Our target is the cyclic-phosphate processing Receiver domain-containing protein from Stanwilliamsviridae.

Here is the target sequence: MRVWLDDLREAPDGWLWLTSSHAAINWLEWARMMNVHPQVWSFDHDLGGDDTSRIVVLWMCEHNFWPVECKVHSANPVGIEWLRGMIQRYAPEGTLK

And here is the starting nanobody, numbered sequentially along its chain: DVQLVESGGGSVQAGGSLRLSCAASGRTSRIQAMAWFRQAPGKEREFVVAIMRIDRSPSYADSVKGRFTISVDNAKDTVYLQMNSLKPEDTAVYYCAAVVDWAKARGYFDYWGLGTQVTVSS

Structure prediction before any mutation:
């Protein structure tokens, strides 16, 4: 399972496209209940309006529930640094690519 | 906008088999995932198996892995649950559930069937 979190840029073929932090967290609650870990999760930072993917990464920290691989595809350099820093610090070694 | 109807429940001796069906109708092209749940008397509803449209790789609960198999007939908008090597512990009402929109999924699933009874005797 590959997940693309982005409100504007369309997911690559075969990826699950989620467009808000709310949708991402609902999917993660479903995935955690079923013990289904995503293979790859690629984050945009800015998800429209005041919404960002920061709360999604915080959810992953809180529940210790991580994709096998995390990537960041944002154009926001402050957002990239925040997301990558949190994943590097709290996710299992080797998660951030 | 989606209706789910389970069928195929019944009584069987331990070690036997049953095949459940979940027929979906309405705006079925919007379904993103389908699952089976079960609820025994006095217990909380428990996950059995789920399958997503985009991946079609099913996820089974440990208690049924190797005994139960989910399959999909897209032409009939129907999902099947083949239950083999049944045990008395499998006795429950089995529910089909579906997700249409992850942003609006309250409690993980938007739509539920009314359930079908499975009873496994010793």
């Amino acid at each position: 399972m590959r997940v693309w979190l982005d409100d504007l840029r369309e997911a690559p073929d075969g990826w699950l496209w989620l467009t808000s932090s709310h949708a991402a967290i609902n999917w993660l609650e479903w995935a955690r209940m079923m013990n289904v870990h995503p293979q790859v999760w690629s984050f945009d930072h800015d998800l429209g309006g005041d919404d960002t993917s920061r709360i999604v990464v915080l959810w992953m920290c809180e529940h210790n529930f991580w994709p096998v691989e995390c990537k960041v595809h944002s154009a926001n350099p402050v957002g990239i640094e925040w997301l990558r820093g949190m994943i590097q610090r709290y996710a299992p070694e080797g998660t951030l690519k | 906008d989606v209706q789910l109807v389970e069928s195929g429940g019944g009584s069987v001796q331990a070690g036997g088999s049953l095949r459940l069906s979940c027929a979906a109708s309405g705006r079925t092209s919007r379904i993103q995932a389908m699952a089976w749940f079960r609820q025994a008397p006095g217990k909380e509803r428990e996950f059995v198996v789920a399958i997503m449209r985009i991946d079609r790789s099913p996820s089974y609960a440990d208690s049924v892995k190797g005994r139960f198999t989910i399959s999909v007939d897209n032409a009939k908008d129907t999902v099947y649950l083949q239950m083999n090597s049944l045990k008395p512990e499998d006795t429950a009402v089995y529910y089909c559930a579906a997700v249409v929109d992850w942003a609006k999924a309250r409690g993980y699933f938007d739509y539920w069937g009314l359930g079908t009874q499975v009873t496994v005797s010793s």

Every structure and effect you will meet is a computed prediction about the binding interface, and nothing has been measured.

We begin in the binder's CDR3 with Arg106→Glu. Benchmarked against the starting design, this variant ranks higher for predicted binding. Neither side chain holds a steady contact with the target, so the benefit of reversing the charge may be indirect. Elsewhere, the binder's Ala33 and Ala50 settle against the target's Trp30, and framework Phe37 reaches the target's Met34. This becomes our working design.

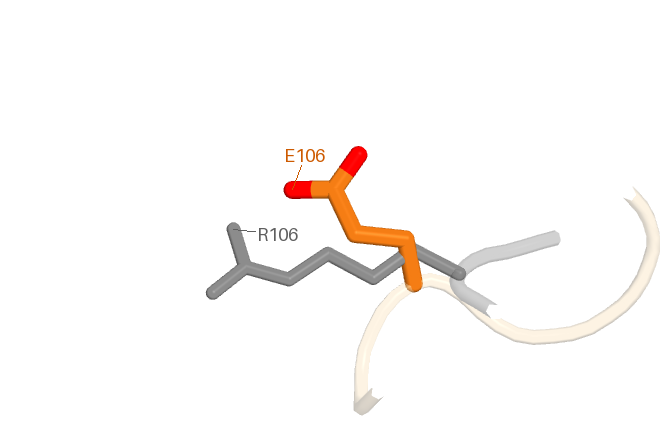
Arg106→Glu, with the old side chain gray and the new one orange; target residues, blue in these close-ups, are too distant to appear here. Here and below, any dashes link polar atoms that lie close in one sampled model; the text follows the consensus of the predictions, so the two can differ.

In the same loop, Ala103→Leu is classified as reducing predicted affinity. Alanine makes a backbone hydrogen bond to the target's His22. Leucine rests against the target's Ala23 but gives up that bond, perhaps because its bulk pushes the backbone away. We keep alanine.

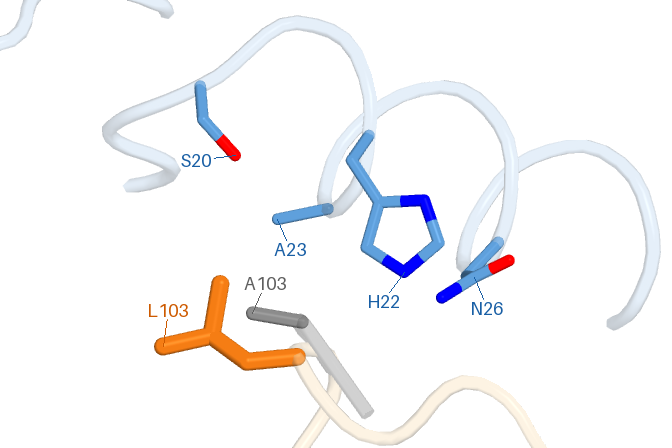
Ala103→Leu beside the target's Ser20, His22, Ala23 and Asn26.

Over in CDR2, the Met52→Leu variant, modelled in complex with the target, seems a weaker binder. Methionine lies against the target's Met1, Trp27 and Trp30, and leucine no longer reaches Trp27. The binder's Ala33 and Ala50 also leave Trp30, and its Asp55 leaves Met1. Both side chains are hydrophobic, so methionine's longer, unbranched shape probably matters. It stays.

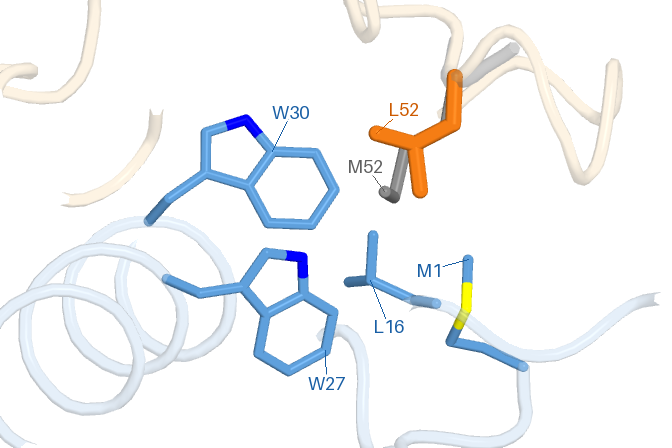
Met52→Leu with the target's Met1, Leu16, Trp27 and Trp30.

Ile54→Glu, also in CDR2, is flagged for a possible large loss of affinity. Isoleucine sits against the target's Met1 and Gly14, whereas with glutamate the binder cannot be placed reliably. A charge is presumably costly on this largely nonpolar patch, and we retain isoleucine.

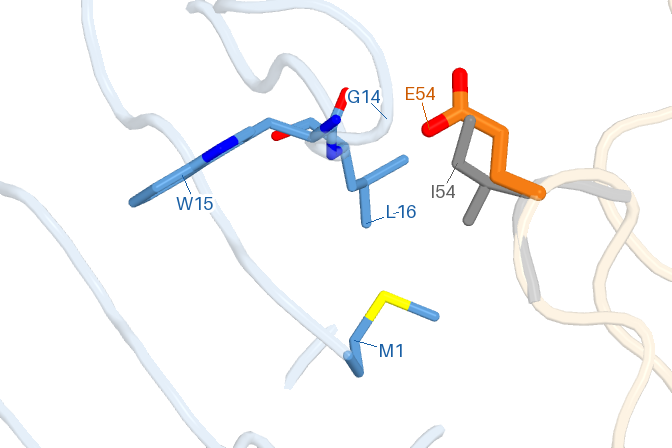
Ile54→Glu, laid onto the earlier design's pose, near the target's Met1, Gly14, Trp15 and Leu16.

Set against the working design, Trp102→Tyr in CDR3 ranks far lower for predicted binding. The tryptophan spans the target's Leu18, Trp27 and Trp30, and its backbone hydrogen-bonds to the target's Asn26. With tyrosine, no convincing arrangement of the complex emerges. A smaller aromatic ring apparently cannot replace the broad indole, so tryptophan remains.

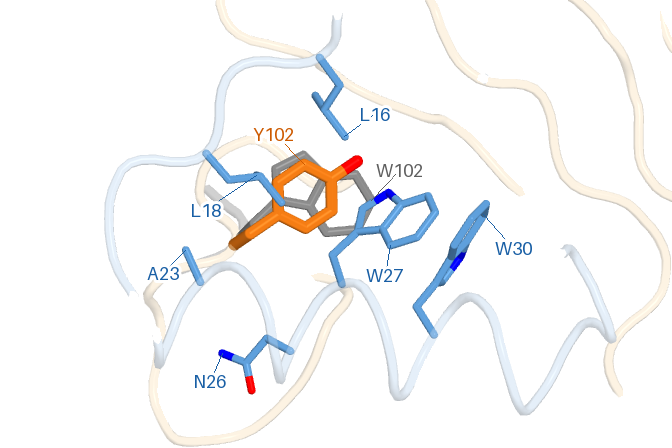
Trp102→Tyr among the target's Leu16, Leu18, Ala23, Asn26, Trp27 and Trp30.

Now take a pair, Ile54→Val + Gly107→Gln, which is classed as enhancing predicted affinity. Valine keeps isoleucine's contacts with the target's Met1 and Gly14 and adds Trp15 and Leu16, as though the shorter side chain lets CDR2 sit closer. Position 107, in CDR3, has no lasting target contact before or after.

Meanwhile, the binder's Met52 reaches the target's Leu16, Ala103 meets Ala23, and Glu106 hydrogen-bonds to His22, although the binder's Val99 comes off Trp30. We cannot divide the credit between the mutations, and both enter the working design.

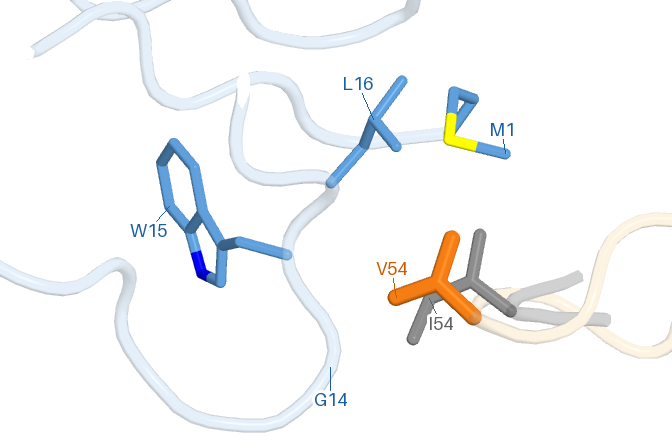
Ile54→Val with the target's Met1, Gly14, Trp15 and Leu16.

Next door in CDR2, Asp55→Glu gives what looks like a much weaker binder in the modelled complex. Glutamate still lies against the target's Met1 and even adds a hydrogen bond to its backbone. But the binder's Ser59 loses its hydrogen bond to the backbone of the target's Met34. The longer side chain may shift the loop, gaining locally at a greater cost elsewhere. We stay with aspartate.

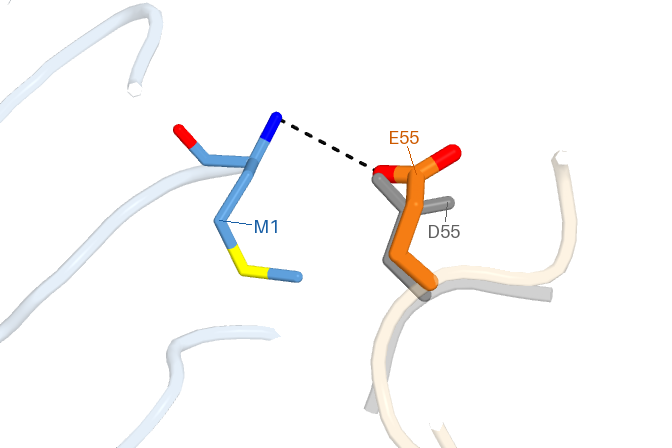
Asp55→Glu next to the target's Met1.

Back at position 52, Met52→Gln raises a flag for a possible steep drop in affinity. Methionine now touches the target's Met1, Leu16, Trp27 and Trp30. Glutamine keeps Met1 and Trp30, loses Leu16, and swaps packing on Trp27 for a hydrogen bond. Taken with the leucine result, this suggests that the site needs both reach and nonpolar character, so we keep methionine.

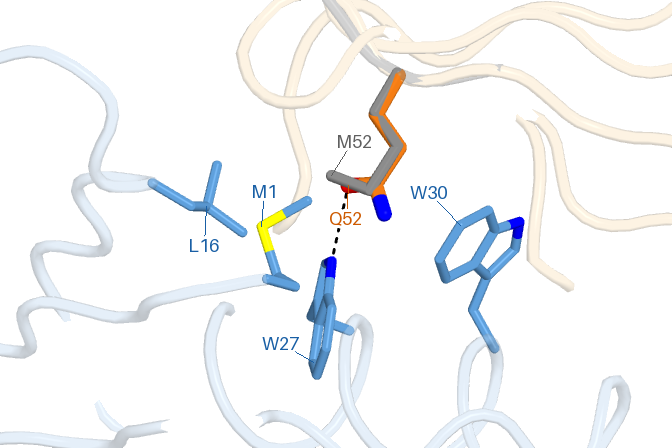
Met52→Gln amid the target's Met1, Leu16, Trp27 and Trp30.

Compared with the working design, Glu106→Asp ranks about equally for predicted binding. Glutamate touches and hydrogen-bonds to the target's His22, while the shorter aspartate makes no stable contact, and the binder's Ala103 leaves Ala23. Backbone hydrogen bonds do appear, between the binder's Asp55 and the target's Met1 and between the binder's Lys104 and the target's Asn26. These may compensate, or the link to His22 may simply matter little. Glutamate stays.

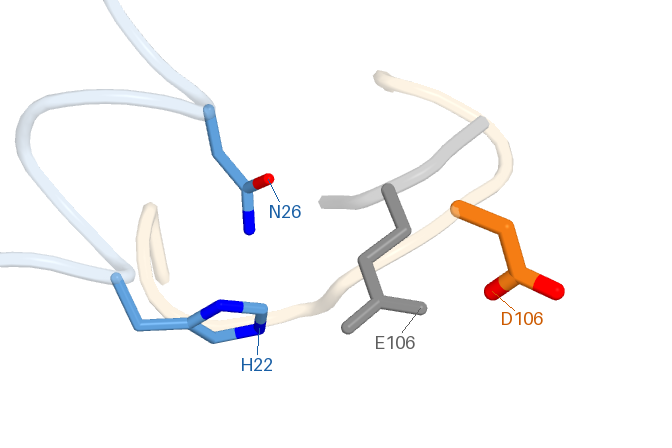
Glu106→Asp near the target's His22 and Asn26.

Val54→Pro falls in the class of mutations that sharply reduce predicted affinity. Proline holds on to the target's Gly14 and Leu16 but loses Met1 and Trp15. The binder's Met52 also leaves Leu16, and its Ser59 and Glu106 lose their hydrogen bonds to Met34 and His22, respectively. Proline's ring constrains the backbone and plausibly distorts CDR2, which a new contact between the binder's Phe37 and the target's Met33 does not offset. We keep valine.

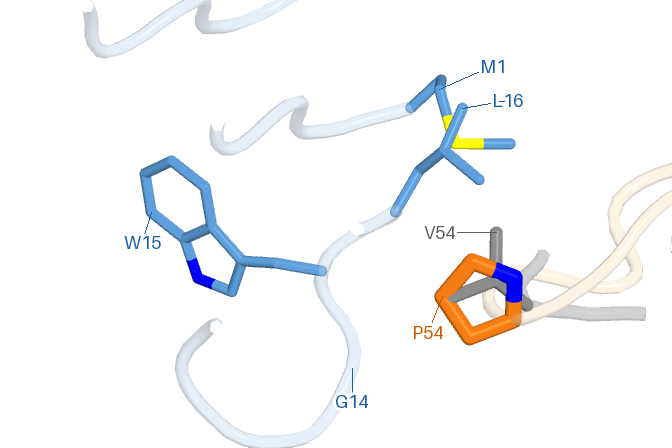
Val54→Pro beside the target's Met1, Gly14, Trp15 and Leu16.

Modelled on the target, the CDR3 variant Tyr108→Asn appears to bind more weakly. Tyrosine covers the target's Glu29, Trp30 and Met33. Asparagine loses Glu29 and adds a hydrogen bond to the Trp30 backbone, while the binder's Ala33 slips off Trp30. A small polar side chain is probably a poor cover for tryptophan and methionine, and tyrosine is retained.

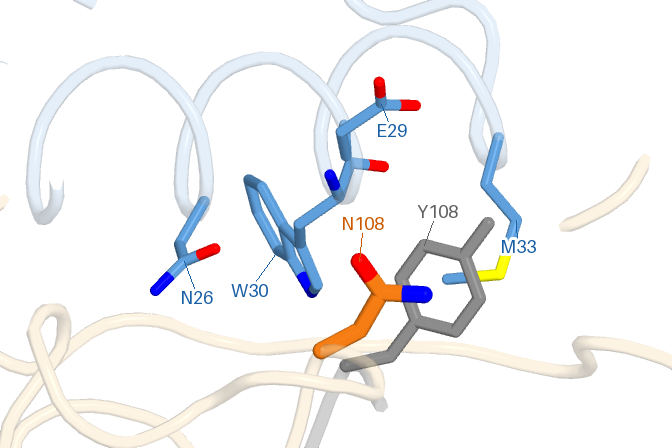
Tyr108→Asn with the target's Asn26, Glu29, Trp30 and Met33.

For Ala50→His + Ser59→Thr, both in CDR2, the flag is a possible severe loss of affinity. Alanine fits against the target's Trp30 and Met34, and serine hydrogen-bonds to the backbone of the target's Met34 and Asn35. With both enlarged, the binder finds no dependable position. Crowding is a reasonable guess, but we cannot blame either mutation alone, and we take neither.

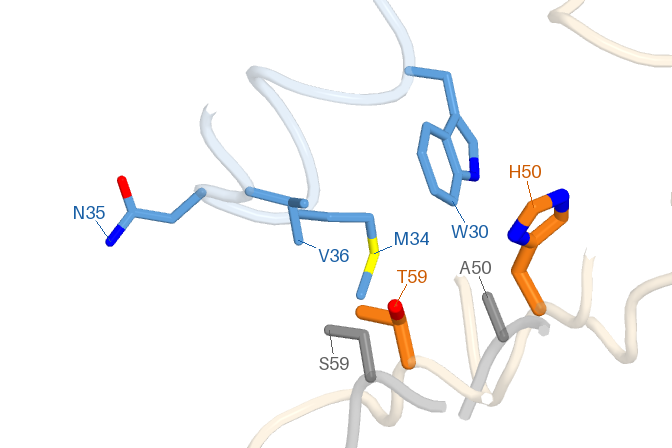
Ala50→His + Ser59→Thr by the target's Trp30, Met34, Asn35 and Val36.

Benchmarked against the working design, Ser59→Thr + Glu106→Ile ranks far lower for predicted binding. Threonine has a hydroxyl too, yet it loses serine's hydrogen bonds and merely leans on the target's Met34 and Val36. Isoleucine gives up glutamate's hold on His22. The binder's Ala33 and Phe109 also lose the target's Trp30 and Met34, respectively. Since aspartate lost His22 at little cost, suspicion falls on threonine, though this pair cannot prove it. Both are set aside.

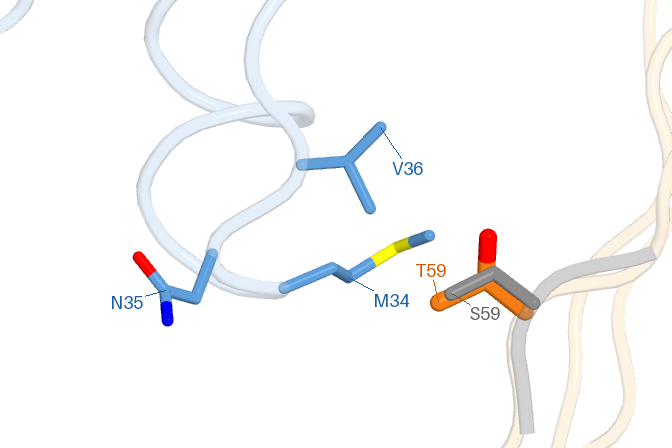
Ser59→Thr against the target's Met34, Asn35 and Val36.

Ser59→Leu, on its own, is classified as strongly reducing predicted affinity. Leucine has no hydroxyl to offer the backbone of the target's Met34 and Asn35, and the model yields no trustworthy complex. Along with the threonine variants, this points to a tight spot suited to a small hydrogen-bonding side chain. Serine remains.

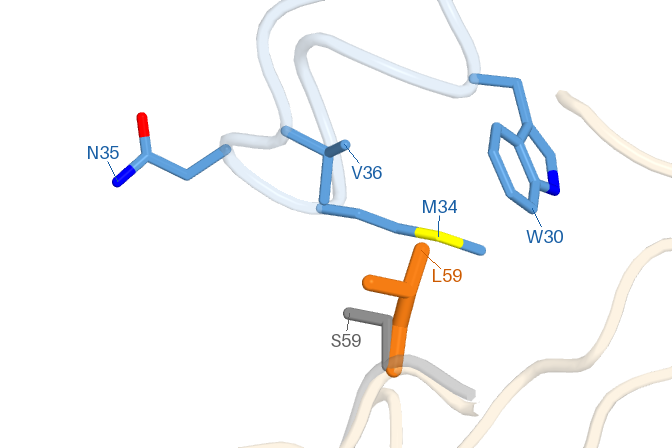
Ser59→Leu near the target's Trp30, Met34, Asn35 and Val36.

Returning to CDR3, the Ala105→Leu variant seems a stronger binder when modelled with the target. Alanine only grazes the target's Asn26, whereas leucine packs against it and makes a backbone hydrogen bond to it. The binder's Val99 regains the target's Trp30, Tyr108 adds a backbone hydrogen bond to that same residue, and Asp55 bonds to the backbone of the target's Met1.

In exchange, the binder's Ala103 loses its Ala23 contact and a backbone bond to Asn26, and Glu106 loses its bond to His22. The larger side chain may reseat the loop more snugly along the target's helix. Leucine joins the working design.

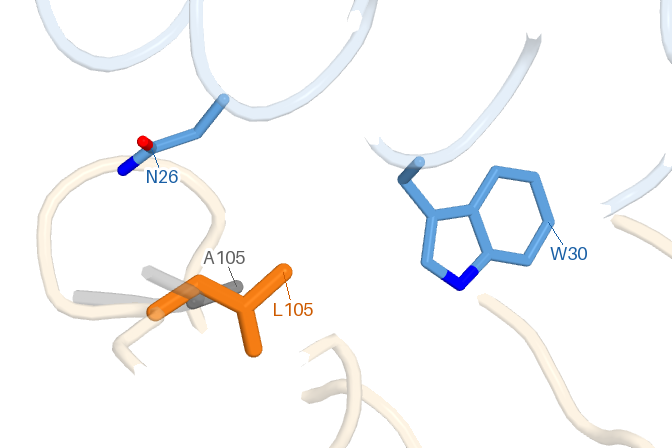
Ala105→Leu with the target's Asn26 and Trp30.

Val54→Ile + Ala103→Thr is flagged for a possible loss of affinity. Isoleucine keeps the target's Met1 and Leu16 but trades Trp15 for Gly14. Threonine, like leucine before it at 103, touches the target's Ala23 and forfeits the backbone bond to His22. The binder's Leu105 also lets go of Asn26. Extra bulk at 103 could explain this, but the return to isoleucine may contribute, and we adopt neither.

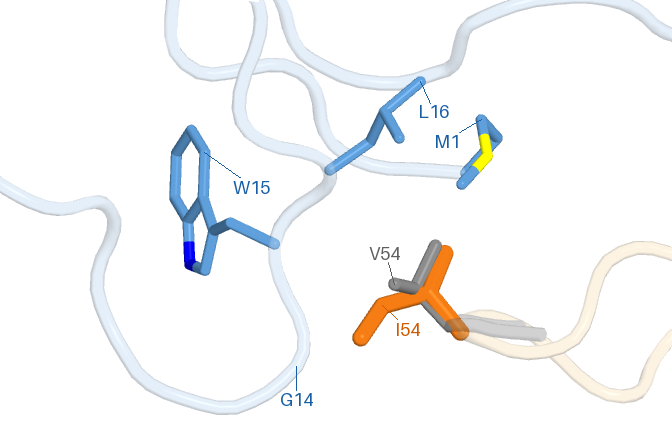
Val54→Ile alongside the target's Met1, Gly14, Trp15 and Leu16.

Against the working design, Ala103→Gly ranks about level for predicted binding. The backbone bond to the target's His22 disappears, and glycine only brushes His22, Ala23 and Asn26. So that bond looks dispensable, and the trouble with larger residues here is more likely their size. With nothing gained, we keep alanine.

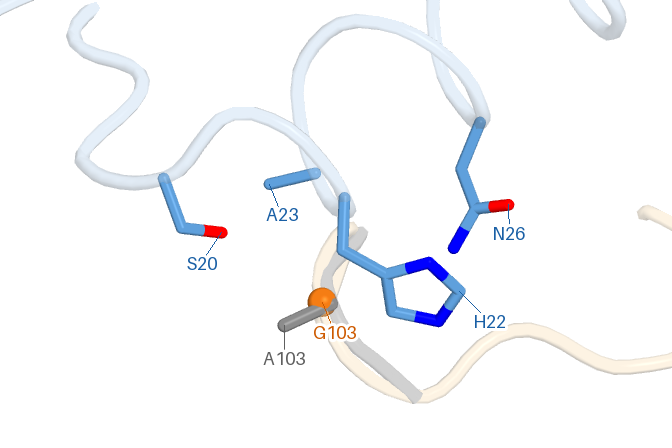
Ala103→Gly near the target's Ser20, His22, Ala23 and Asn26.

The pair Ala103→Gly + Tyr108→Leu is classed as roughly neutral for predicted affinity. Glycine again gives up the His22 bond. Leucine loses tyrosine's contact with the target's Glu29 but preserves the packing against Trp30 and Met33 and the backbone bond to Trp30. Glycine alone changed little, so leucine seems an adequate substitute. Since asparagine did worse, nonpolar bulk probably counts for more here than an aromatic ring. The working design is unchanged.

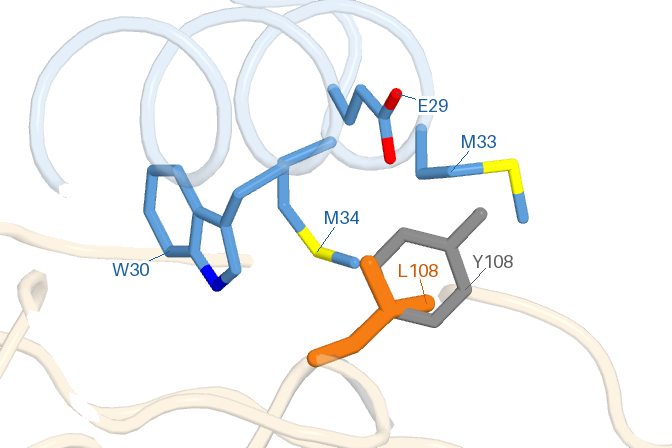
Tyr108→Leu with the target's Glu29, Trp30, Met33 and Met34.

Our best design, then, carries Ile54→Val + Ala105→Leu + Arg106→Glu + Gly107→Gln. It ranks far above the starting nanobody for predicted binding, and its interface is modelled with confidence.

Here is its sequence: DVQLVESGGGSVQAGGSLRLSCAASGRTSRIQAMAWFRQAPGKEREFVVAIMRVDRSPSYADSVKGRFTISVDNAKDTVYLQMNSLKPEDTAVYYCAAVVDWAKLEQYFDYWGLGTQVTVSS

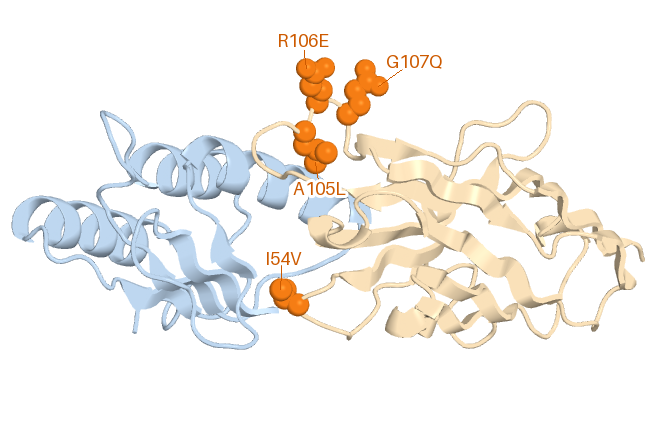
The whole final complex, with the target pale blue, the binder pale orange and the side chains that differ from the start as orange spheres.

So what does this target want? The predictions favor close, nonpolar coverage of its Trp27, Trp30, Met33 and Met34. On the binder, that means a broad tryptophan at 102, a long, flexible methionine at 52, and tyrosine or apparently leucine at 108. The binder's Ala33, Ala50, Val99 and Phe109 complete the packing around Trp30, while framework Phe37 and Phe47 meet Met34.

Around that core, the predictions favor a compact, branched hydrophobe such as valine at 54 for the target's Met1, Trp15 and Leu16, and leucine at 105 for its Asn26. They prefer a short aspartate at 55 and serine at 59, both hydrogen-bonding to the target's backbone. Position 103 does best as alanine or glycine, and 106 as an acidic residue, although the contacts do not explain that last preference.

They disfavor polar replacements at 52 and 108, glutamate or proline at 54, a smaller ring at 102, and extra bulk at 55, 59 or 103. And a new hydrogen bond is no guarantee of better predicted binding when it comes at the expense of the fit around it.